Mutating a nanobody against the regulatory protein ArsR

Target sequence, ArsR: MSSESKQDAVFKALANGKRRQMLDAIKDAPLTTGALCERFGEMDRCTVMQHLKVLEEAELIVARREGRERWNHLNALPIQAIHDRWISQYAGHAMNVLSALKGDLED

Starting nanobody (VHH): EVQLVESGGGLVQAGGSLRLSCAASGSISNIEIVGWYRQAPGKQRVVVASITSNGSKSYSNSVKGRFTISRDNAKNTVYLQMNSLKPEDTAVYYCWLEDYYGKDYWGQGTQVTVSS

The site was mostly helical, spanning ArsR's Ala15 to Arg19 and a stretch from Asp44 to Val54. Numbering runs sequentially along each chain, with no antibody scheme. All structures and binding effects described here were computed, not measured.

At the start, the nanobody's CDR3 lay along the first segment, with Glu98 and Asp104 forming salt bridges to ArsR's Lys18. CDR2 and nearby framework residues faced the second segment, while Glu32 in CDR1 reached across ArsR's Arg19 and His51. Each round mutated the best design so far, called the parent sequence.

Round 1. S58I came out ahead in the prediction and was kept. In CDR2, Ser58 had hydrogen-bonded to ArsR's Asp44 and rested against its Cys46, whereas isoleucine retained only the Cys46 contact. The nanobody's Ser50 also lost its bond to ArsR's Asp44, and its Ile33 left ArsR's Thr47. A nonpolar side chain may have suited the cysteine, but the contacts alone did not explain the gain.

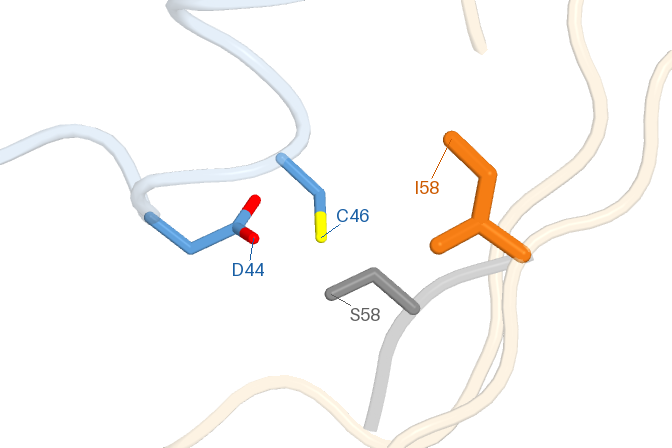
S58I beside ArsR's Asp44 and Cys46, with the old side chain gray, the new one orange and target residues blue. In every panel, a dashed line is a polar contact in that particular model; only those that persist from model to model count as bonds in the text.

Round 2. With T52F/S56R, predicted binding was stronger, and both CDR2 mutations were carried forward. Phe52 lay against ArsR's Gln50 as threonine had, but offered a broader surface. Ser56 had made no lasting contact, while Arg56 sat near ArsR's Lys53, a normally unfavorable pairing of positive charges. The ring was a plausible source of the gain, though neither mutation was tried alone.

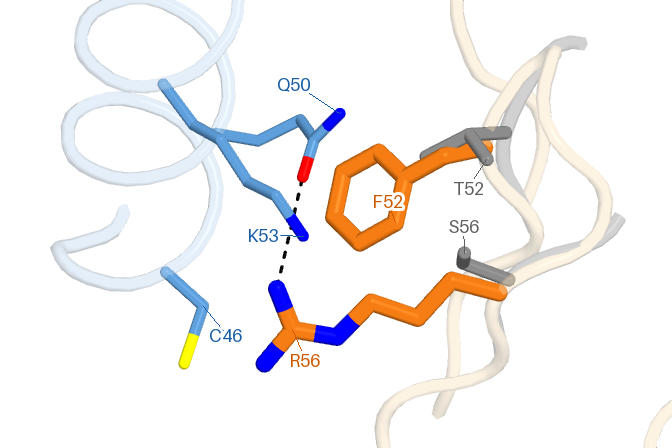
T52F/S56R with ArsR's Cys46, Gln50 and Lys53.

Round 3. G102S was predicted to be very harmful and was dropped. Gly102 in CDR3 had only grazed ArsR's Asn16, Gly17 and Lys18, yet with serine the nanobody could not be placed reliably. Even a small side chain may have crowded this spot or altered the loop.

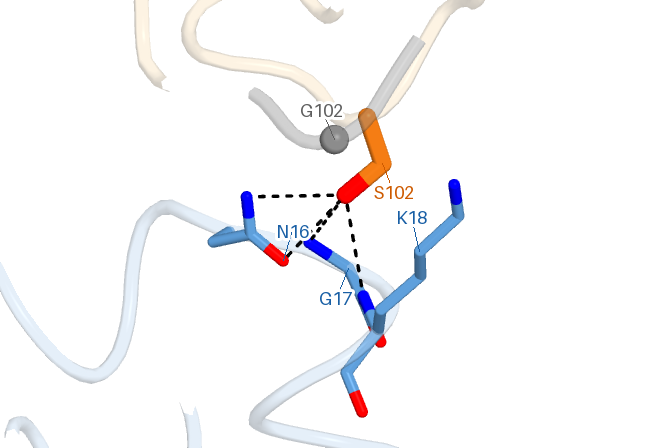
G102S with ArsR's Asn16, Gly17 and Lys18.

Round 4. G102D fell far behind the parent sequence in the prediction. Aspartate might have complemented ArsR's nearby Lys18, but no dependable complex emerged. Glycine's small size or backbone freedom apparently mattered more than an opposite charge.

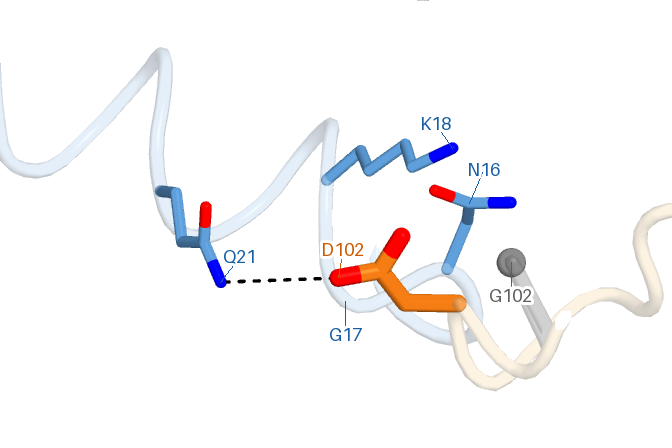
G102D with ArsR's Asn16, Gly17, Lys18 and Gln21.

Round 5. F52L/R56F gave weaker predicted binding and was set aside. Leu52 reached ArsR's Lys53 and Val54 as well as Gln50. Phe56 removed the like-charge pairing, leaned on ArsR's Lys53 and made a backbone hydrogen bond to its Gln50. The framework's Tyr37 and Val47 gained contacts too, but the nanobody's Tyr101 lost its backbone bond to ArsR's Gly17. The additions in CDR2 may have come at the expense of CDR3's fit.

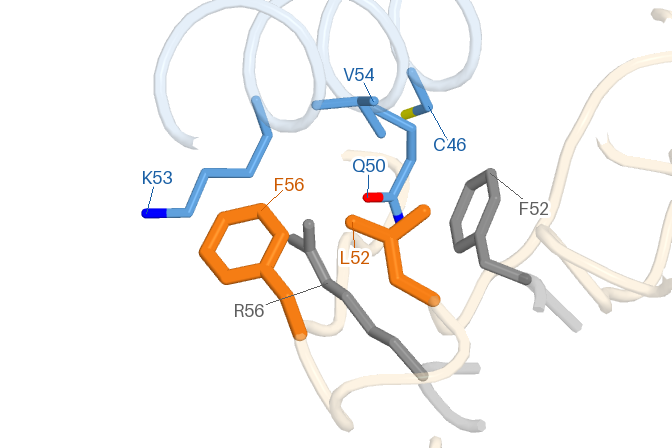
F52L/R56F with ArsR's Cys46, Gln50, Lys53 and Val54.

Round 6. I58S/Y100V/Y101W came out ahead in the prediction and became the parent sequence. The restored Ser58 only brushed ArsR's Cys46. In CDR3, Val100 gave up tyrosine's packing against ArsR's Lys12 and Ala15 but kept the backbone bond to Asn16. Trp101, like tyrosine before it, covered ArsR's Ala15 and bonded backbone to backbone with Gly17. No new contact explained the gain, and no single mutation could be credited.

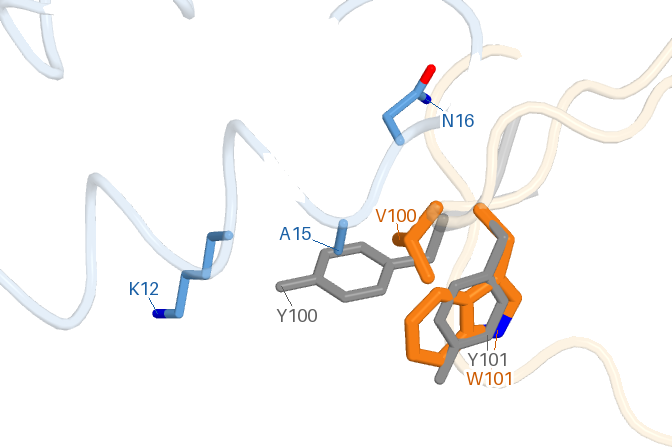
Y100V/Y101W with ArsR's Lys12, Ala15 and Asn16.

Round 7. Predicted binding was much weaker with N54T/E98D, which was discarded. Position 54 in CDR2 hardly met the target with either side chain. In CDR3, Asp98 retained the salt bridge to ArsR's Lys18 but lost glutamate's hydrogen bonds to Asn16 and His51, probably because it was shorter. The nanobody's Glu32 also left ArsR's His51. Charge alone therefore seemed insufficient at 98, although N54T may have contributed.

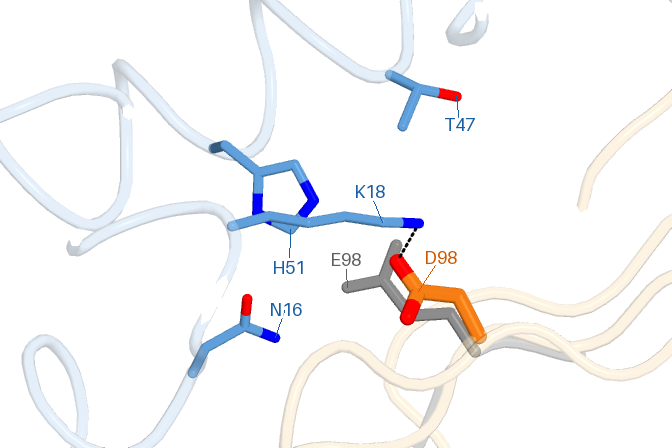
E98D with ArsR's Asn16, Lys18, Thr47 and His51.

Round 8. F52A/S58R/G102S was predicted to be severely harmful, and the parent sequence stood. Alanine removed the ring that now lay against ArsR's Cys46 and Gln50, and arginine added bulk and charge near Cys46. The resulting complex was too uncertain to interpret. G102S had done similar damage alone, so little could be learned about the other mutations.

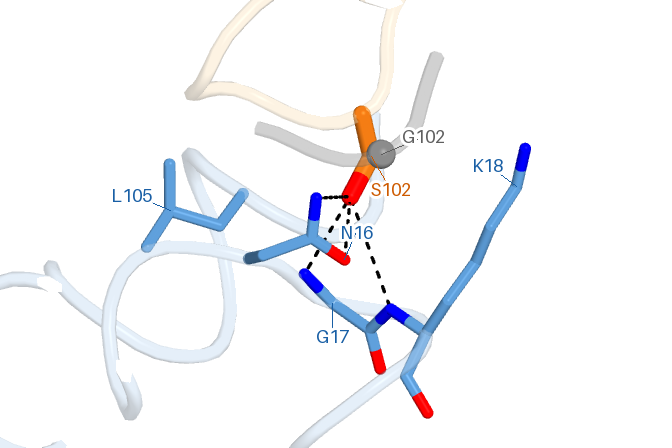
G102S with ArsR's Asn16, Gly17 and Lys18.

Round 9. F52M came out behind in the prediction and was not kept. Methionine still met ArsR's Gln50 but lost phenylalanine's contact with Cys46. The nanobody's Ile33 also parted from ArsR's Thr47, and its Tyr37 lost a hydrogen bond to ArsR's Asp44. A flexible chain seemed to support this patch less well than a flat, rigid ring.

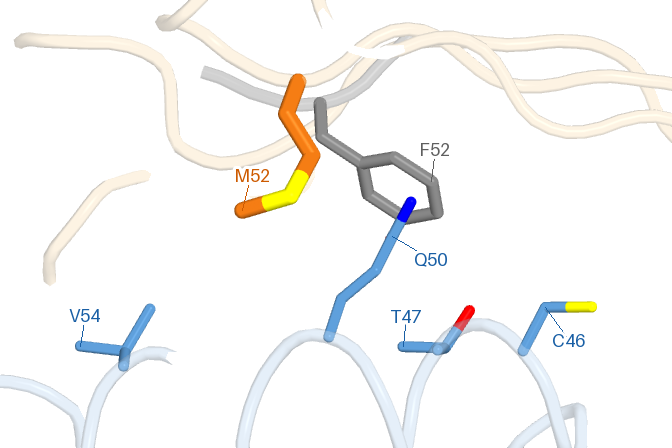
F52M with ArsR's Cys46, Thr47, Gln50 and Val54.

Round 10. D99N/W101Y left predicted binding about the same, so the parent sequence was retained. Residue 99 in CDR3 only skimmed ArsR's Asn16, charged or not. Tyr101 reproduced tryptophan's packing on ArsR's Ala15 and its backbone bond to Gly17, suggesting that either aromatic ring could serve.

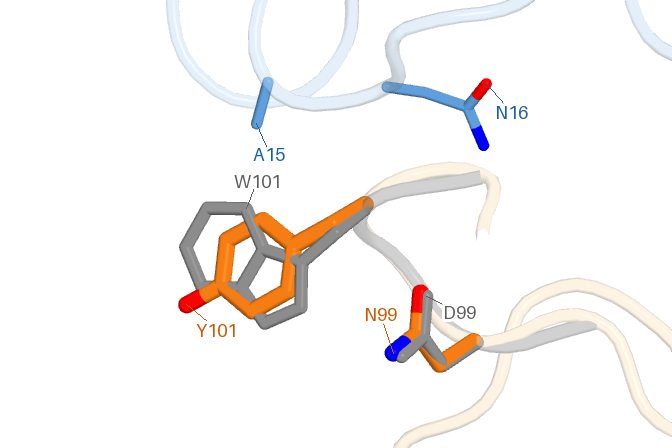
D99N/W101Y with ArsR's Ala15 and Asn16.

Round 11. G102P made predicted binding far weaker and was rejected. Glycine's light contact with ArsR's Asn16 to Lys18 gave way to a complex with no trustworthy arrangement. Proline adds bulk and restricts the backbone, so the result fit the same explanation as serine and aspartate.

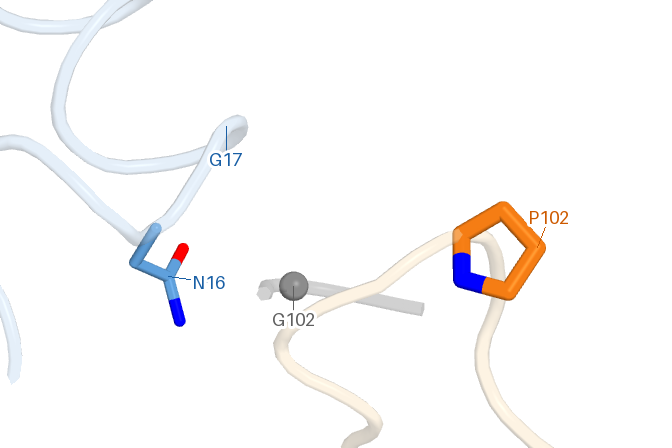
G102P laid onto the parent's pose, with ArsR's Asn16 and Gly17.

Round 12. E32N/D99Y finished far behind in the prediction and was dropped. Glu32 had formed a salt bridge with ArsR's Arg19 and packed against His51, and neutral asparagine could not supply that charge. Tyrosine meanwhile added bulk near ArsR's Asn16. The variant's placement was uncertain, leaving the lost charge a likely but unproven cause.

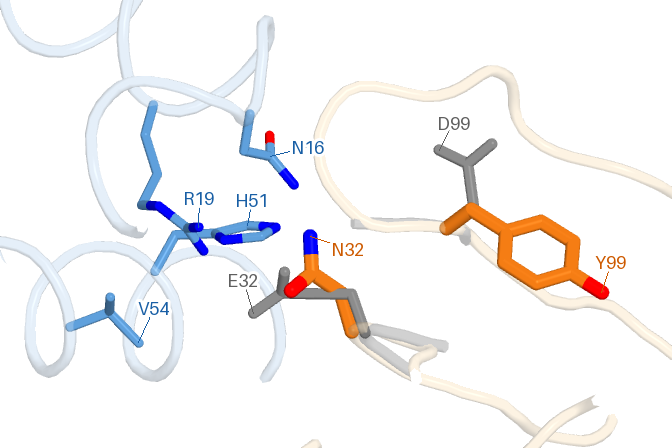
E32N/D99Y laid onto the parent's pose, with ArsR's Asn16, Arg19, His51 and Val54.

Round 13. For F52I/E98R/V100M, predicted binding was much weaker, and nothing was carried forward. Isoleucine replaced the ring facing ArsR's Cys46 and Gln50, and methionine enlarged a residue that had bonded to ArsR's Asn16 through its backbone. Arg98 reversed the charge facing ArsR's Lys18. That was the most obvious liability, but no credible complex was available to check it.

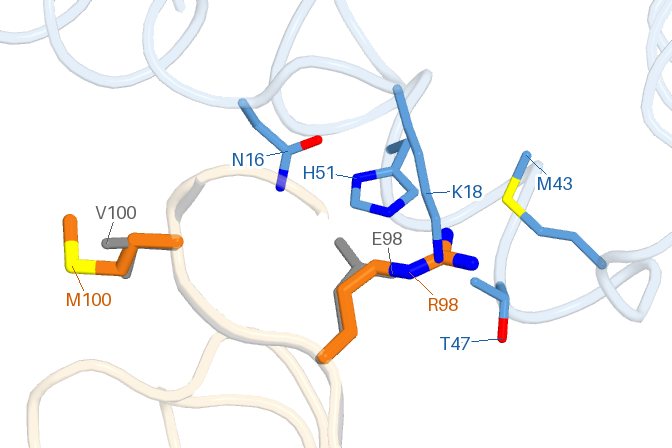
E98R/V100M laid onto the parent's pose, with ArsR's Asn16, Lys18, Thr47 and His51.

Round 14. F52Y/S58L/W101K was predicted to be highly harmful and was discarded. Tyr52 added a hydroxyl to the ring facing ArsR's Gln50, and Leu58 added bulk near its Cys46. Lys101 replaced the aromatic cover on ArsR's Ala15 with a positive charge in an already basic region. The complex was poorly defined, and these effects could not be separated.

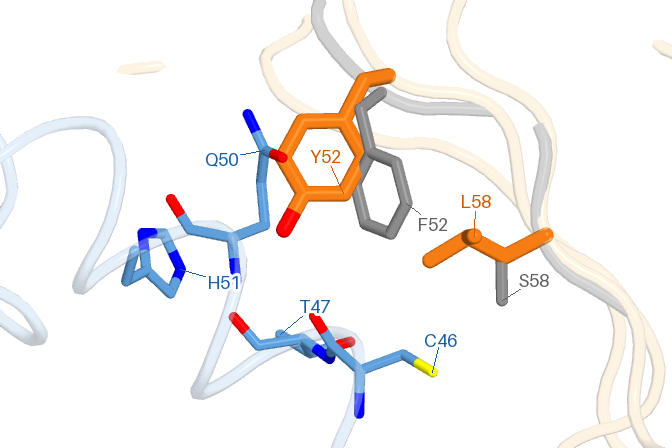
F52Y/S58L laid onto the parent's pose, with ArsR's Cys46, Thr47, Gln50 and His51.

Round 15. F52D landed far behind the parent sequence in the prediction. Aspartate made a hydrogen bond to ArsR's Gln50 but lost the ring's packing against Cys46 and Gln50. The nanobody's Tyr37 again lost its bond to ArsR's Asp44. A polar contact appeared to be a poor substitute for broad nonpolar coverage.

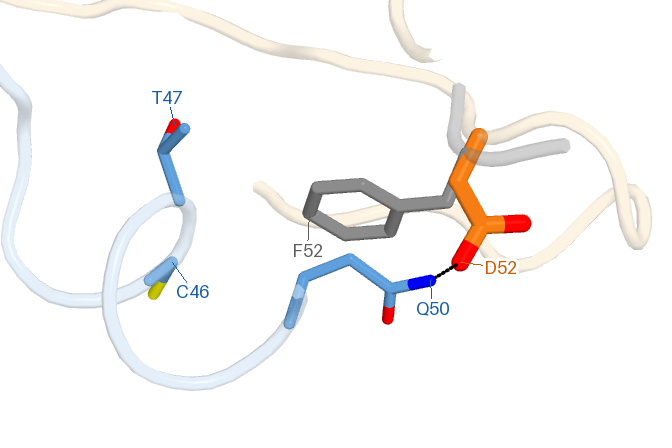
F52D with ArsR's Cys46, Thr47 and Gln50.

Round 16. N54I/E98M/W101V gave far weaker predicted binding and was not adopted. Ile54 changed a residue at the fringe of ArsR's Gln50 and Lys53, and Val101 removed the ring over its Ala15. Met98 lacked the carboxylate that had engaged ArsR's Asn16, Lys18 and His51. That loss probably contributed, though the nanobody could not be positioned with confidence.

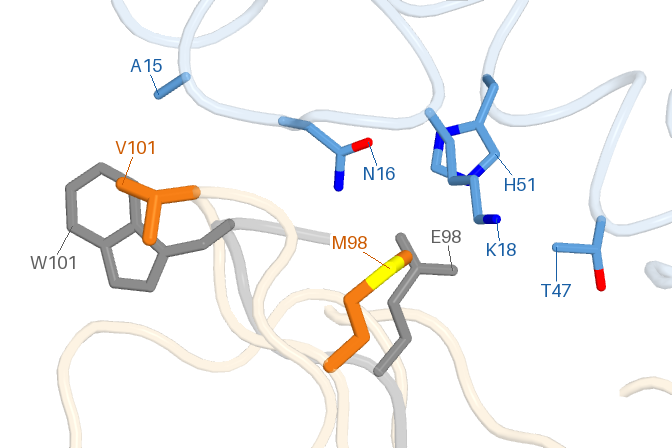
E98M/W101V with ArsR's Ala15, Asn16, Lys18, Thr47 and His51.

The best design came from round 6 and carried T52F/S56R/Y100V/Y101W relative to the start. Its predicted binding was far stronger than the starting nanobody's, and its interface was modelled with confidence. In this complex, Arg56 also hydrogen-bonded to ArsR's Gln50.

Final nanobody: EVQLVESGGGLVQAGGSLRLSCAASGSISNIEIVGWYRQAPGKQRVVVASIFSNGRKSYSNSVKGRFTISRDNAKNTVYLQMNSLKPEDTAVYYCWLEDVWGKDYWGQGTQVTVSS

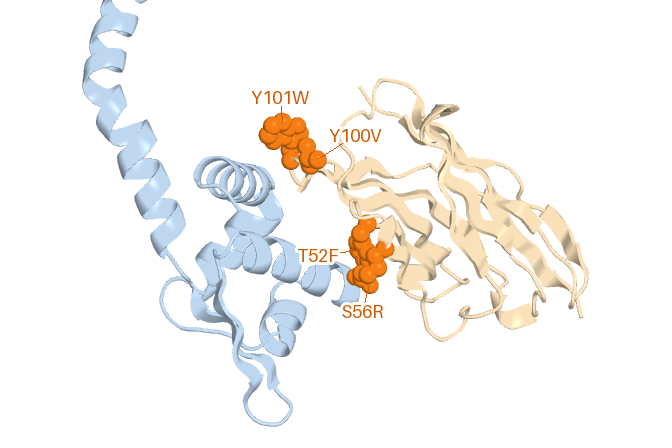
The whole final complex, with ArsR pale blue, the nanobody pale orange and side chains that differ from the start as orange spheres.

Against ArsR, the predictions favored acidic nanobody residues facing the basic patch: Glu32 for the target's Arg19, and Glu98 and Asp104 for its Lys18. Glutamate at 98 also reached the target's Asn16 and His51, and every variant replacing it fared much worse, though always alongside other mutations. In CDR3, the favored arrangement had backbone bonds from positions 100 and 101 to the target's Asn16 and Gly17, an aromatic ring at 101 over its Ala15, and glycine at 102.

On the other side, the predictions favored phenylalanine at 52 against the target's Cys46 and Gln50, supported by the nanobody's Ile33 on Thr47 and its Tyr37 and Val47 at Asp44. Arginine at 56 and either serine or isoleucine at 58 were accommodated. The changes to avoid were replacing Gly102, exchanging Phe52 for a flexible or acidic residue and, less certainly, shortening Glu98 or removing the charge at 32 or 98.